Interviewer: The target is a bacterial PqqD family protein: MAKGRGITLIQEISVSKRLTHLALSDDGFLFDTASGNTFTLNSSATFILRRLIEGRDRKEIAEELCRAYDTGEEIAMQDIDQFLQYLLDLELLPQKDQEKRP

The starting binder is a nanobody, numbered sequentially along its chain: QVQLQESGGGLVQAGGSLRVSCAASGRTLSTFLTAWFRQAPGKEREFLAAMLWDGTTFYGDSVRGRFTISRDYAKNSVDLQLDGLRPEDTAVYYCAAIDEKDANPGGSRFRYWGQGTQVTVSS

Predicted starting complex, target first:
Amino acid sequence: MAKGRGITLIQEISVSKRLTHLALSDDGFLFDTASGNTFTLNSSATFILRRLIEGRDRKEIAEELCRAYDTGEEIAMQDIDQFLQYLLDLELLPQKDQEKRP
Amino acid sequence: QVQLQESGGGLVQAGGSLRVSCAASGRTLSTFLTAWFRQAPGKEREFLAAMLWDGTTFYGDSVRGRFTISRDYAKNSVDLQLDGLRPEDTAVYYCAAIDEKDANPGGSRFRYWGQGTQVTVSS
Repeated sequence: MAKGRGITLIQEISVSKRLTHLALSDDGFLFDTASGNTFTLNSSATFILRRLIEGRDRKEIAEELCRAYDTGEEIAMQDIDQFLQYLLDLELLPQKDQEKRP
Repeated sequence: QVQLQESGGGLVQAGGSLRVSCAASGRTLSTFLTAWFRQAPGKEREFLAAMLWDGTTFYGDSVRGRFTISRDYAKNSVDLQLDGLRPEDTAVYYCAAIDEKDANPGGSRFRYWGQGTQVTVSS
């Protein structure tokens, strides 16, 4: 979540724009066209990222995870948050400070 | 091991077309992500298009609708058709590849790069 109220809208636009540069295959191969880096994702991560790219919110994705993987909503939300942190750690989502890392 | 060689570059007038080819030797590209980039002097390398082993394609924003990536199985190549060329498309065009087995959750860079082919677009 962004810090001030005005920053939240800018961060949401920045995240949406960043996601357009991620190329995802059905079998979990991820290519970041901005950095040139490639990644592998498991099936649940692929499921989550596809829906993020489509513009679905966290609640919608959690509900779909619950149905698809027969899991509880709390576990689904934790999986989504963990995956979002993974994306942030690998610079696949914009950070608050937008700093470059090698 | 895989070795990549680009070809098909040259001089063309604005509005014209070229087809550049990335031919692989040593192994087939059947399990590779193959991508095209370009770099003009003094500019950062720019992503153009990619072909995944399953035929999935991706395009950079600046070239979507003008460039078309395709695979030629007989030549073991991944080709890029360059249509509607403009002087700002002038650059060295590079292909790169990474085998699916070298991808990992923490990230991998392309393992193989060609030497590049020059495309020059005149007014």

Designer: All structures and effects on binding here are computed predictions, not measurements.

Interviewer: Is predicted binding worse or better with Phe110→Leu?

Designer: Better, so it becomes the running best. In the binder's CDR3, Phe110 rests against target Phe31 and Gly36. Leucine keeps only the Phe31 contact, but binder Ala35 now reaches that ring too. The smaller hydrophobic side chain probably lets its neighbors settle closer.

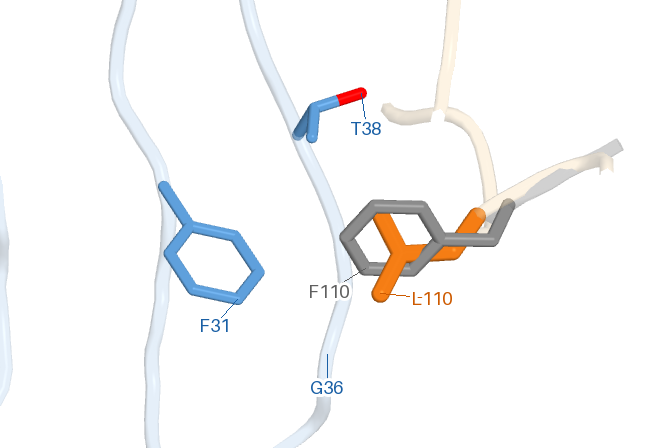
Phe110→Leu near target Phe31, Gly36 and Thr38, with the old side chain gray, the new one orange and target residues blue. Here and below, any dashes link polar atoms that lie close in one sampled model; the text goes by what most predictions agree on, which may be fewer bonds.

Interviewer: Do you estimate that Leu52→Lys + Pro105→Leu + Arg109→Tyr strengthens, weakens or preserves binding?

Designer: Weakens, by this estimate. Lys52 in CDR2 forms a salt bridge with target Asp27 and still touches Phe29, but gives up Ser25. Leu105 loses proline's backbone hydrogen bond to target Tyr86, and Tyr109 only grazes the surface. The binder shifts, gaining a backbone bond to target Thr38 but losing one to Thr40. The salt bridge apparently cannot offset the disruption.

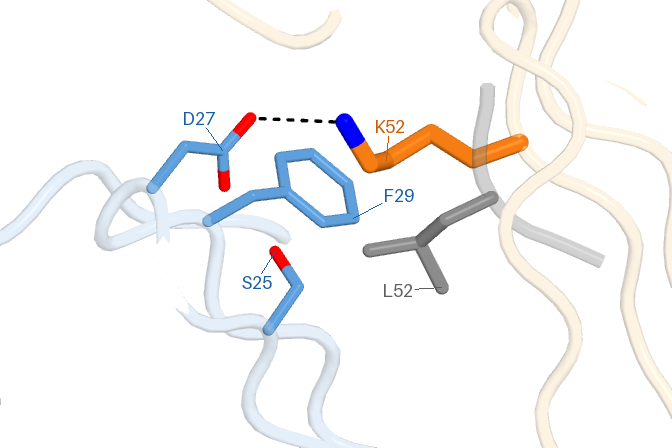
Leu52→Lys with target Ser25, Asp27 and Phe29.

Interviewer: Is the Asp54→Glu variant predicted to outperform the running best?

Designer: No, it is on par, and Asp54 stays. This CDR2 residue brushes target Ser25, and the longer glutamate merely adds a glancing contact with Asp26.

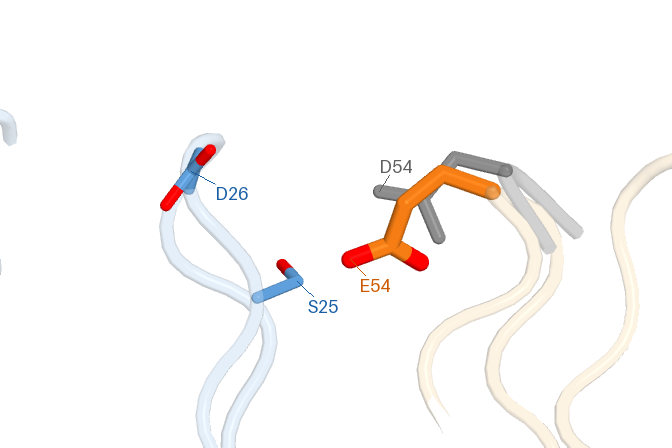
Asp54→Glu with target Ser25 and Asp26.

Interviewer: How does Gly106→Leu + Gly107→Ala compare with the running best in predicted affinity?

Designer: It falls far short, with no reliable bound arrangement. These CDR3 glycines lie lightly against the target, Gly106 by Phe39 and Leu90, and Gly107 by Thr38 and Phe39. Side chains might crowd the surface or restrict the loop's shape, but this step cannot separate the two mutations.

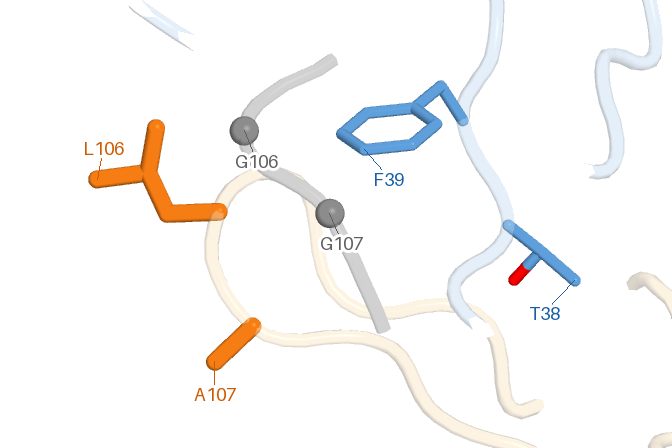
Gly106→Leu and Gly107→Ala laid onto the earlier design's pose, with target Thr38 and Phe39.

Interviewer: Does Glu100→Lys + Asn104→Thr + Ser108→Ala lose or gain predicted affinity?

Designer: It gains, and all three CDR3 mutations carry forward. Glu100 puts a negative charge near target Asp27, whereas lysine makes a salt bridge there and lies against Phe29. Thr104 and Ala108 keep the existing backbone bonds to target Thr40 and Thr38, respectively. Turning repulsion into attraction is a plausible explanation, though it is not tested alone.

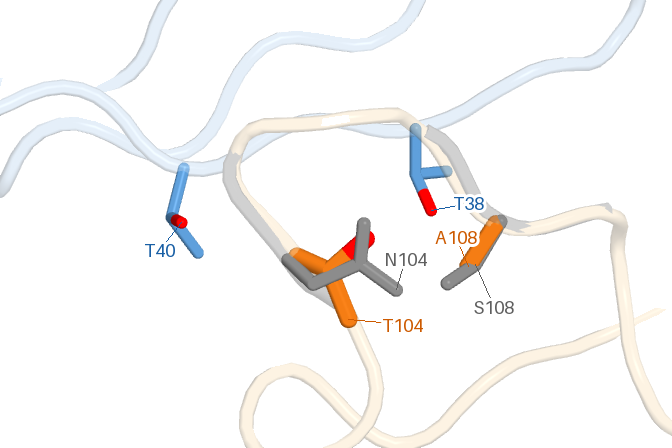
Asn104→Thr and Ser108→Ala with target Thr38 and Thr40.

Interviewer: Is modelled binding better or worse with Ile98→Gln + Pro105→Ser + Leu110→Thr?

Designer: Worse, despite new hydrogen bonds in CDR3. Gln98 bonds to target Thr38, where isoleucine was barely in reach, and Ser105 adds Thr40 while keeping Tyr86. Thr110 bonds to target Gly36 but abandons Phe31, although binder Phe37 now meets that ring. Polar groups must shed water to make such bonds, so these may not repay the loss of leucine's packing and proline's rigidity.

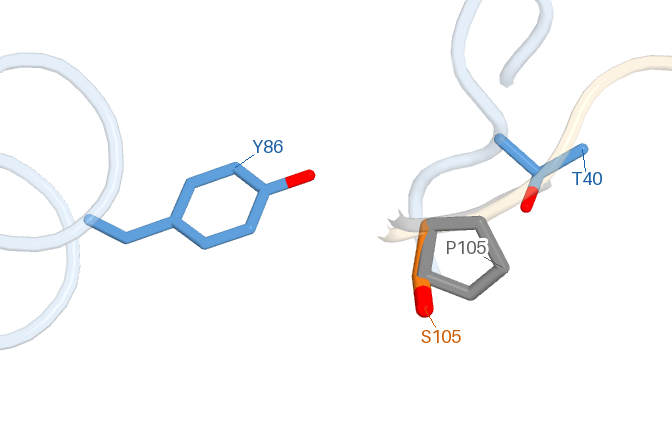
Pro105→Ser with target Thr40 and Tyr86.

Interviewer: What is your estimate for Thr56→Glu + Arg109→Pro?

Designer: Predicted binding strengthens, making this the running best. Glu56 in CDR2 just reaches target Leu24, where threonine had no lasting contact. Pro109 skims target Gly36 and Asn37, as arginine did. Next door, binder Leu110 gains a backbone-to-backbone hydrogen bond with Gly36. Proline may hold the loop in a suitable shape, but either mutation could contribute.

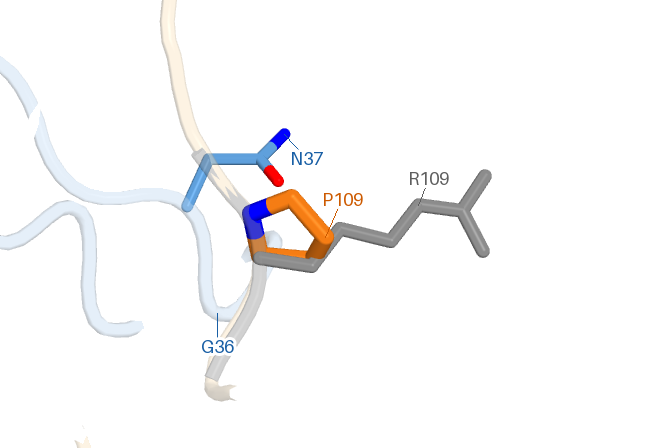
Arg109→Pro with target Gly36 and Asn37.

Interviewer: Would you expect Leu33→Phe + Thr104→Asn + Ala108→Ser to beat the running best?

Designer: No, it is predicted to underperform. Restoring the original residues at 104 and 108 preserves their backbone bonds. In CDR1, Phe33 touches target Phe29 and Phe31 just as leucine does, but binder Ala35 and Ala50 lose Phe31, and Lys100 loses Phe29. The larger ring may push its neighbors away.

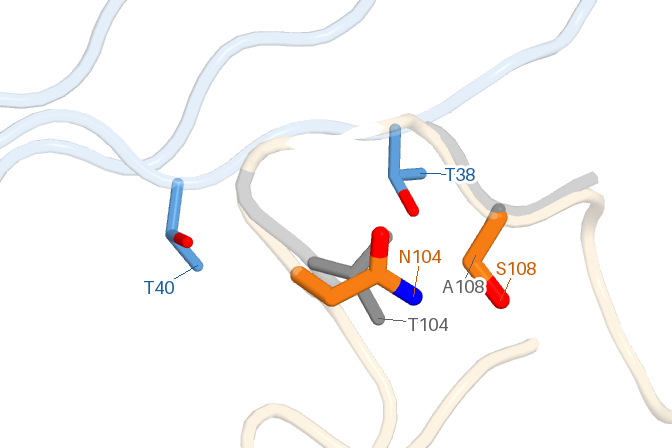
Thr104→Asn and Ala108→Ser with target Thr38 and Thr40.

Interviewer: Where does Glu56→Tyr + Gly107→Thr stand in predicted affinity?

Designer: Far below the running best. Tyr56 trades a faint contact with target Leu24 for one with Ala23, while Thr107 presses against target Asn37 and Phe39. Binder Phe58 picks up contacts, but Leu52 and Lys100 lose target Phe29, and Ala103 loses Thr38. A side chain at 107 may wedge the interface out of place.

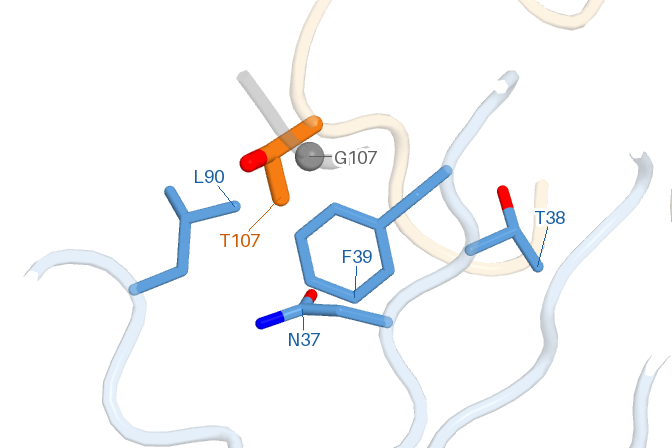
Gly107→Thr with target Asn37, Thr38, Phe39 and Leu90.

Interviewer: Is affinity predicted to rise or fall with Pro105→Tyr + Gly106→Asp + Leu110→Phe?

Designer: It falls. Tyr105 keeps the backbone bond to target Tyr86 and adds packing there, while Asp106 stays marginal, like glycine. Phe110 touches target Gly36 but loses the backbone bond to it, and binder Ala35 comes off target Phe31. That fits the earlier preference for leucine, though the other mutations may also cost something.

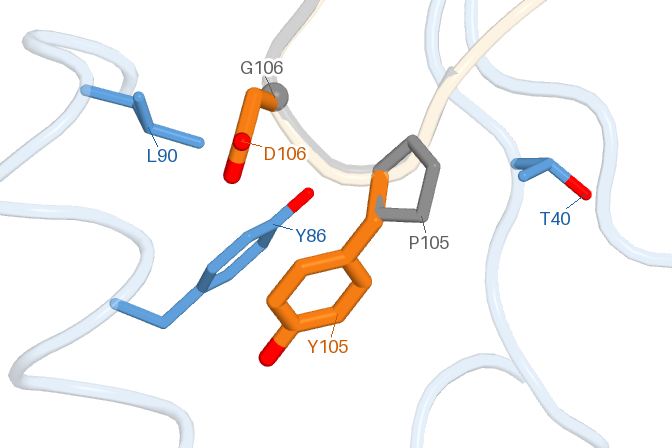
Pro105→Tyr and Gly106→Asp with target Thr40, Tyr86 and Leu90.

Interviewer: Is predicted binding worse or better with Ala103→Gly + Pro105→Glu + Leu110→Trp?

Designer: Far worse, and no dependable pose emerges. The mutations remove the alanine methyl that sits among target Phe29, Thr38 and Phe39, replace the proline by Tyr86, and put a large ring by Phe31. A looser loop and crowding are both possible causes.

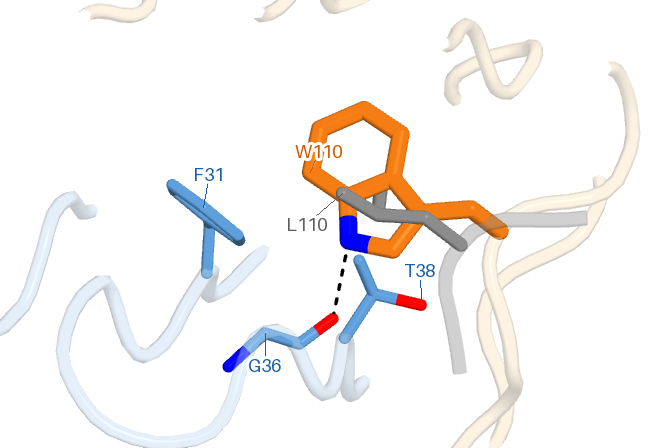
Leu110→Trp with target Phe31, Gly36 and Thr38.

Interviewer: By your estimate, does Leu33→Pro + Leu52→Pro + Thr104→Ser strengthen, weaken or preserve binding?

Designer: It weakens it greatly, by this estimate. Both prolines still touch target Phe29, but Pro33 loses Phe31 and Pro52 loses Ser25. Ser104 keeps its backbone bond. Binder Trp53 and Leu110 gain contacts, while framework Phe47 leaves target Phe31. Proline has less reach than leucine and may distort the strands supporting this hydrophobic face.

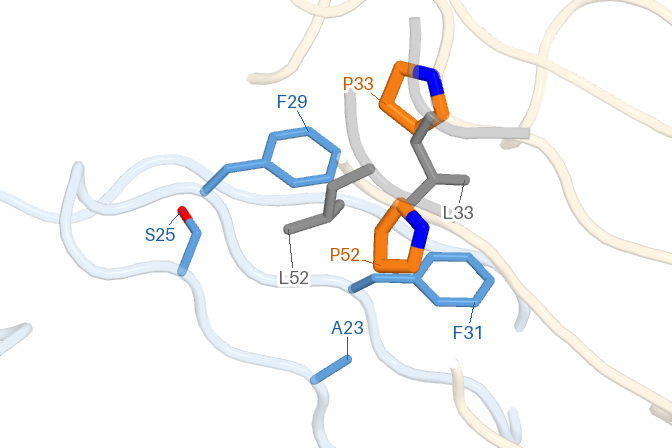
Leu33→Pro and Leu52→Pro with target Ala23, Ser25, Phe29 and Phe31.

Interviewer: Is Gly107→Ile + Ala108→Gly predicted to outperform the running best?

Designer: No, it does far worse, with no trustworthy placement on the target. Isoleucine adds branched bulk where glycine skims target Thr38 and Phe39. Glycine at 108 could still make alanine's backbone bonds to Thr38, but its flexibility may make them harder to hold.

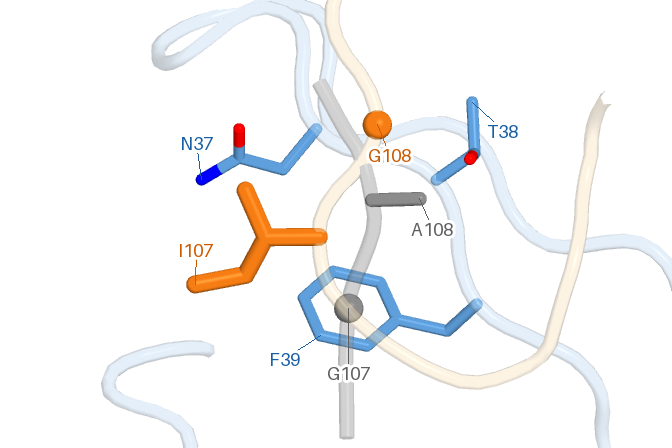
Gly107→Ile and Ala108→Gly with target Asn37, Thr38 and Phe39.

Interviewer: How does Leu33→Phe alone compare in predicted affinity?

Designer: It falls short. Position 33 keeps both target phenylalanines, yet binder Ala35 and Ala50 again lose Phe31, and Lys100 loses Phe29. So this mutation suffices for those losses, without the changes at 104 and 108. Leucine seems to fill the space without displacing its neighbors.

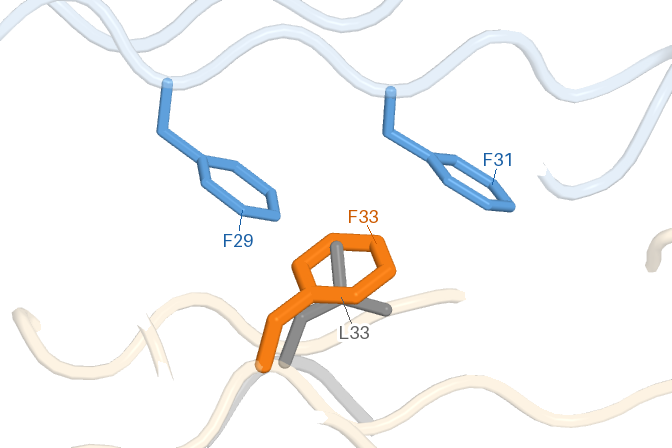
Leu33→Phe with target Phe29 and Phe31.

Interviewer: Does Thr104→Met + Gly107→Ser + Leu110→Phe gain or lose predicted affinity?

Designer: It loses a great deal. Met104 retains the backbone bond to target Thr40, and Ser107 gains a hydrogen bond to Asn37 and packing on Phe39. However, Phe110 lacks leucine's bond to target Gly36, binder Ala103 loses target Thr38 and Phe39, and Lys100 loses Phe29. Even a small side chain at 107 may unseat the loop, although Phe110 is also suspect.

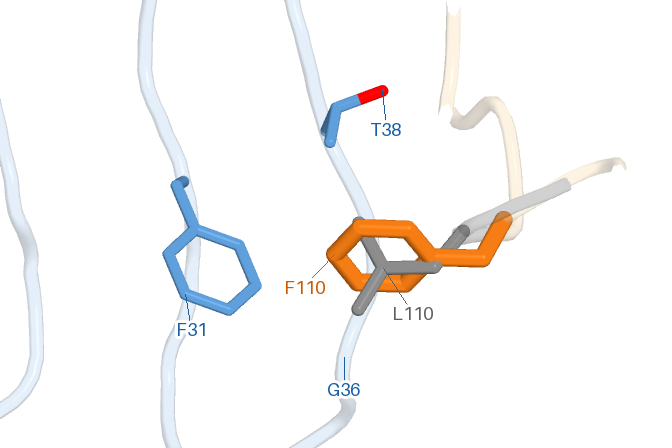
Leu110→Phe with target Phe31, Gly36 and Thr38.

Interviewer: Is modelled binding better or worse with Ala103→His + Pro105→Ser + Ala108→His?

Designer: Much worse. His103 keeps alanine's packing partners and adds hydrogen bonds to target Thr38, Phe39 and Thr40. His108 preserves the backbone bonds, while Ser105 loses the one to target Tyr86. The contacts hardly explain so large a drop, though burying a bulky polar ring could be costly.

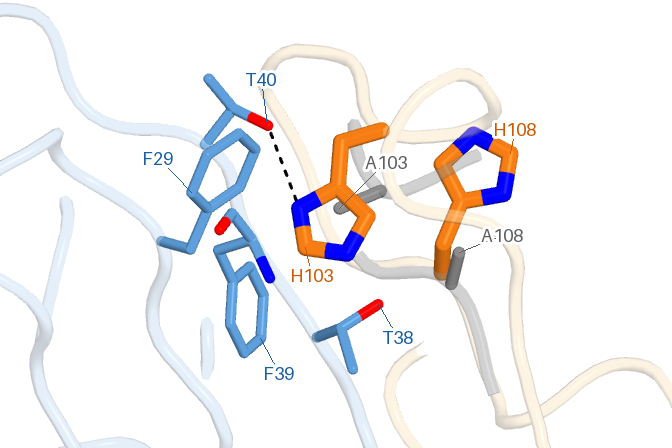
Ala103→His and Ala108→His with target Phe29, Thr38, Phe39 and Thr40.

Interviewer: What do you estimate Gly106→Asp + Leu110→Thr does to binding?

Designer: It weakens it, by this estimate. Asp106 remains peripheral. Thr110 adds a side-chain bond to the backbone of target Gly36 but leaves Phe31. Binder Ile98 moves onto target Phe31 and Thr38, while Ala35 and Ala50 lose Phe31, and Leu52 loses Phe29. Again, a polar bond seems a poor exchange for hydrophobic packing.

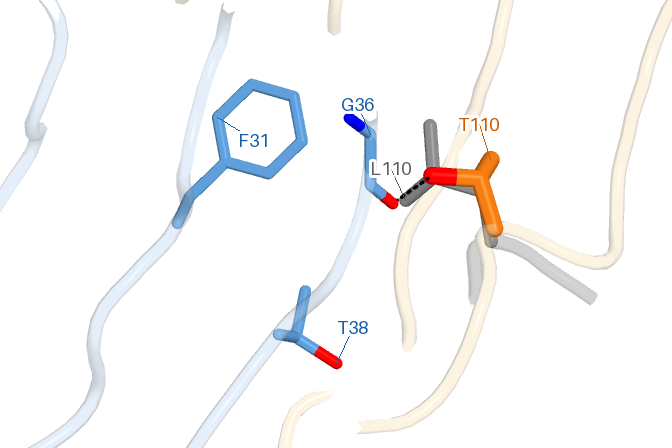
Leu110→Thr with target Phe31, Gly36 and Thr38.

Interviewer: Would you expect Leu33→Phe + Asp54→Thr to outperform the running best?

Designer: No, the prediction is worse. Neither residue at 54 holds a stable contact with the target. Binder Ala35, Ala50 and Lys100 lose the same packing as with Phe33 alone, so that ring is the likely cause.

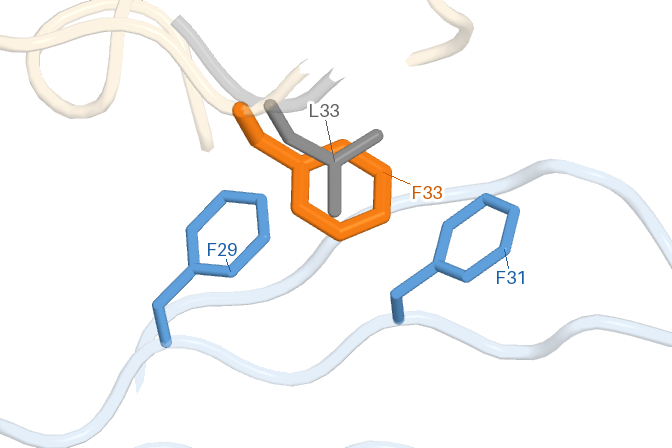
Leu33→Phe with target Phe29 and Phe31.

Interviewer: How does Gly106→Tyr compare with the running best in predicted affinity?

Designer: It matches closely, and glycine stays. Tyrosine, like glycine, only brushes target Phe39 and Leu90. Since position 106 accepts a large ring, the earlier drop with Gly106→Leu + Gly107→Ala more likely comes from 107.

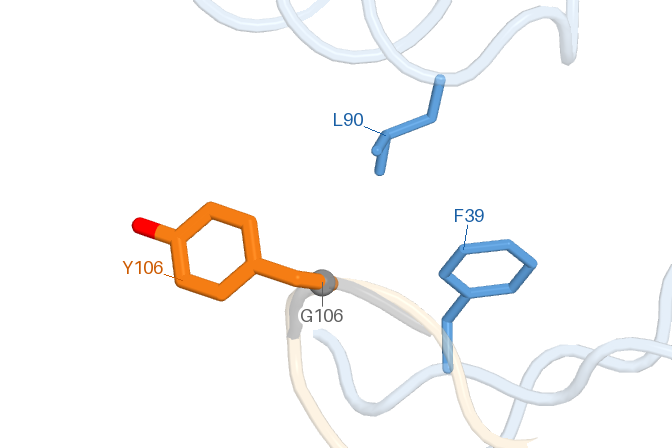
Gly106→Tyr with target Phe39 and Leu90.

Interviewer: Which design is best overall?

Designer: The one carrying Thr56→Glu + Glu100→Lys + Asn104→Thr + Ser108→Ala + Arg109→Pro + Phe110→Leu. It is predicted to bind far better than the start, with moderate confidence in the modelled interface.

Its sequence is: QVQLQESGGGLVQAGGSLRVSCAASGRTLSTFLTAWFRQAPGKEREFLAAMLWDGETFYGDSVRGRFTISRDYAKNSVDLQLDGLRPEDTAVYYCAAIDKKDATPGGAPLRYWGQGTQVTVSS

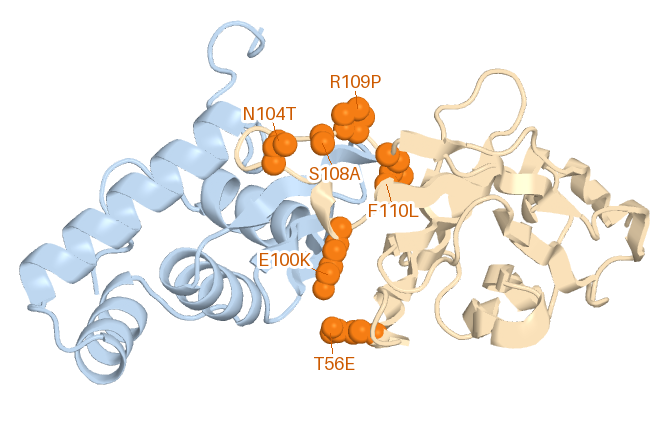
The whole final complex, with the target pale blue, the binder pale orange and side chains that differ from the start as orange spheres.

Interviewer: What does this target want from a binder?

Designer: The predictions favor a snug hydrophobic face over target Phe29 and Phe31, built from binder Leu33, Ala35, Phe47, Ala50, Leu52, Trp53 and Leu110. At 33 and 110, leucine beats phenylalanine in single mutations. Beside target Asp27, they favor a positive residue at binder position 100, though that change comes only with others.

They also favor a CDR3 whose backbone bonds to the target: 104 to Thr40, 105 to Tyr86, 108 to Thr38 and 110 to Gly36. The best loop has small Ala103 and Gly107, with prolines at 105 and 109. Every variant replacing Gly107 fares far worse, although none changes it alone. Positions 54 and 106 tolerate the single substitutions tried, without benefit.

The predictions argue against extra bulk at 33, 103, 107 and 110, prolines in place of Leu33 and Leu52, and new hydrogen bonds bought at the expense of packing on the two target phenylalanines.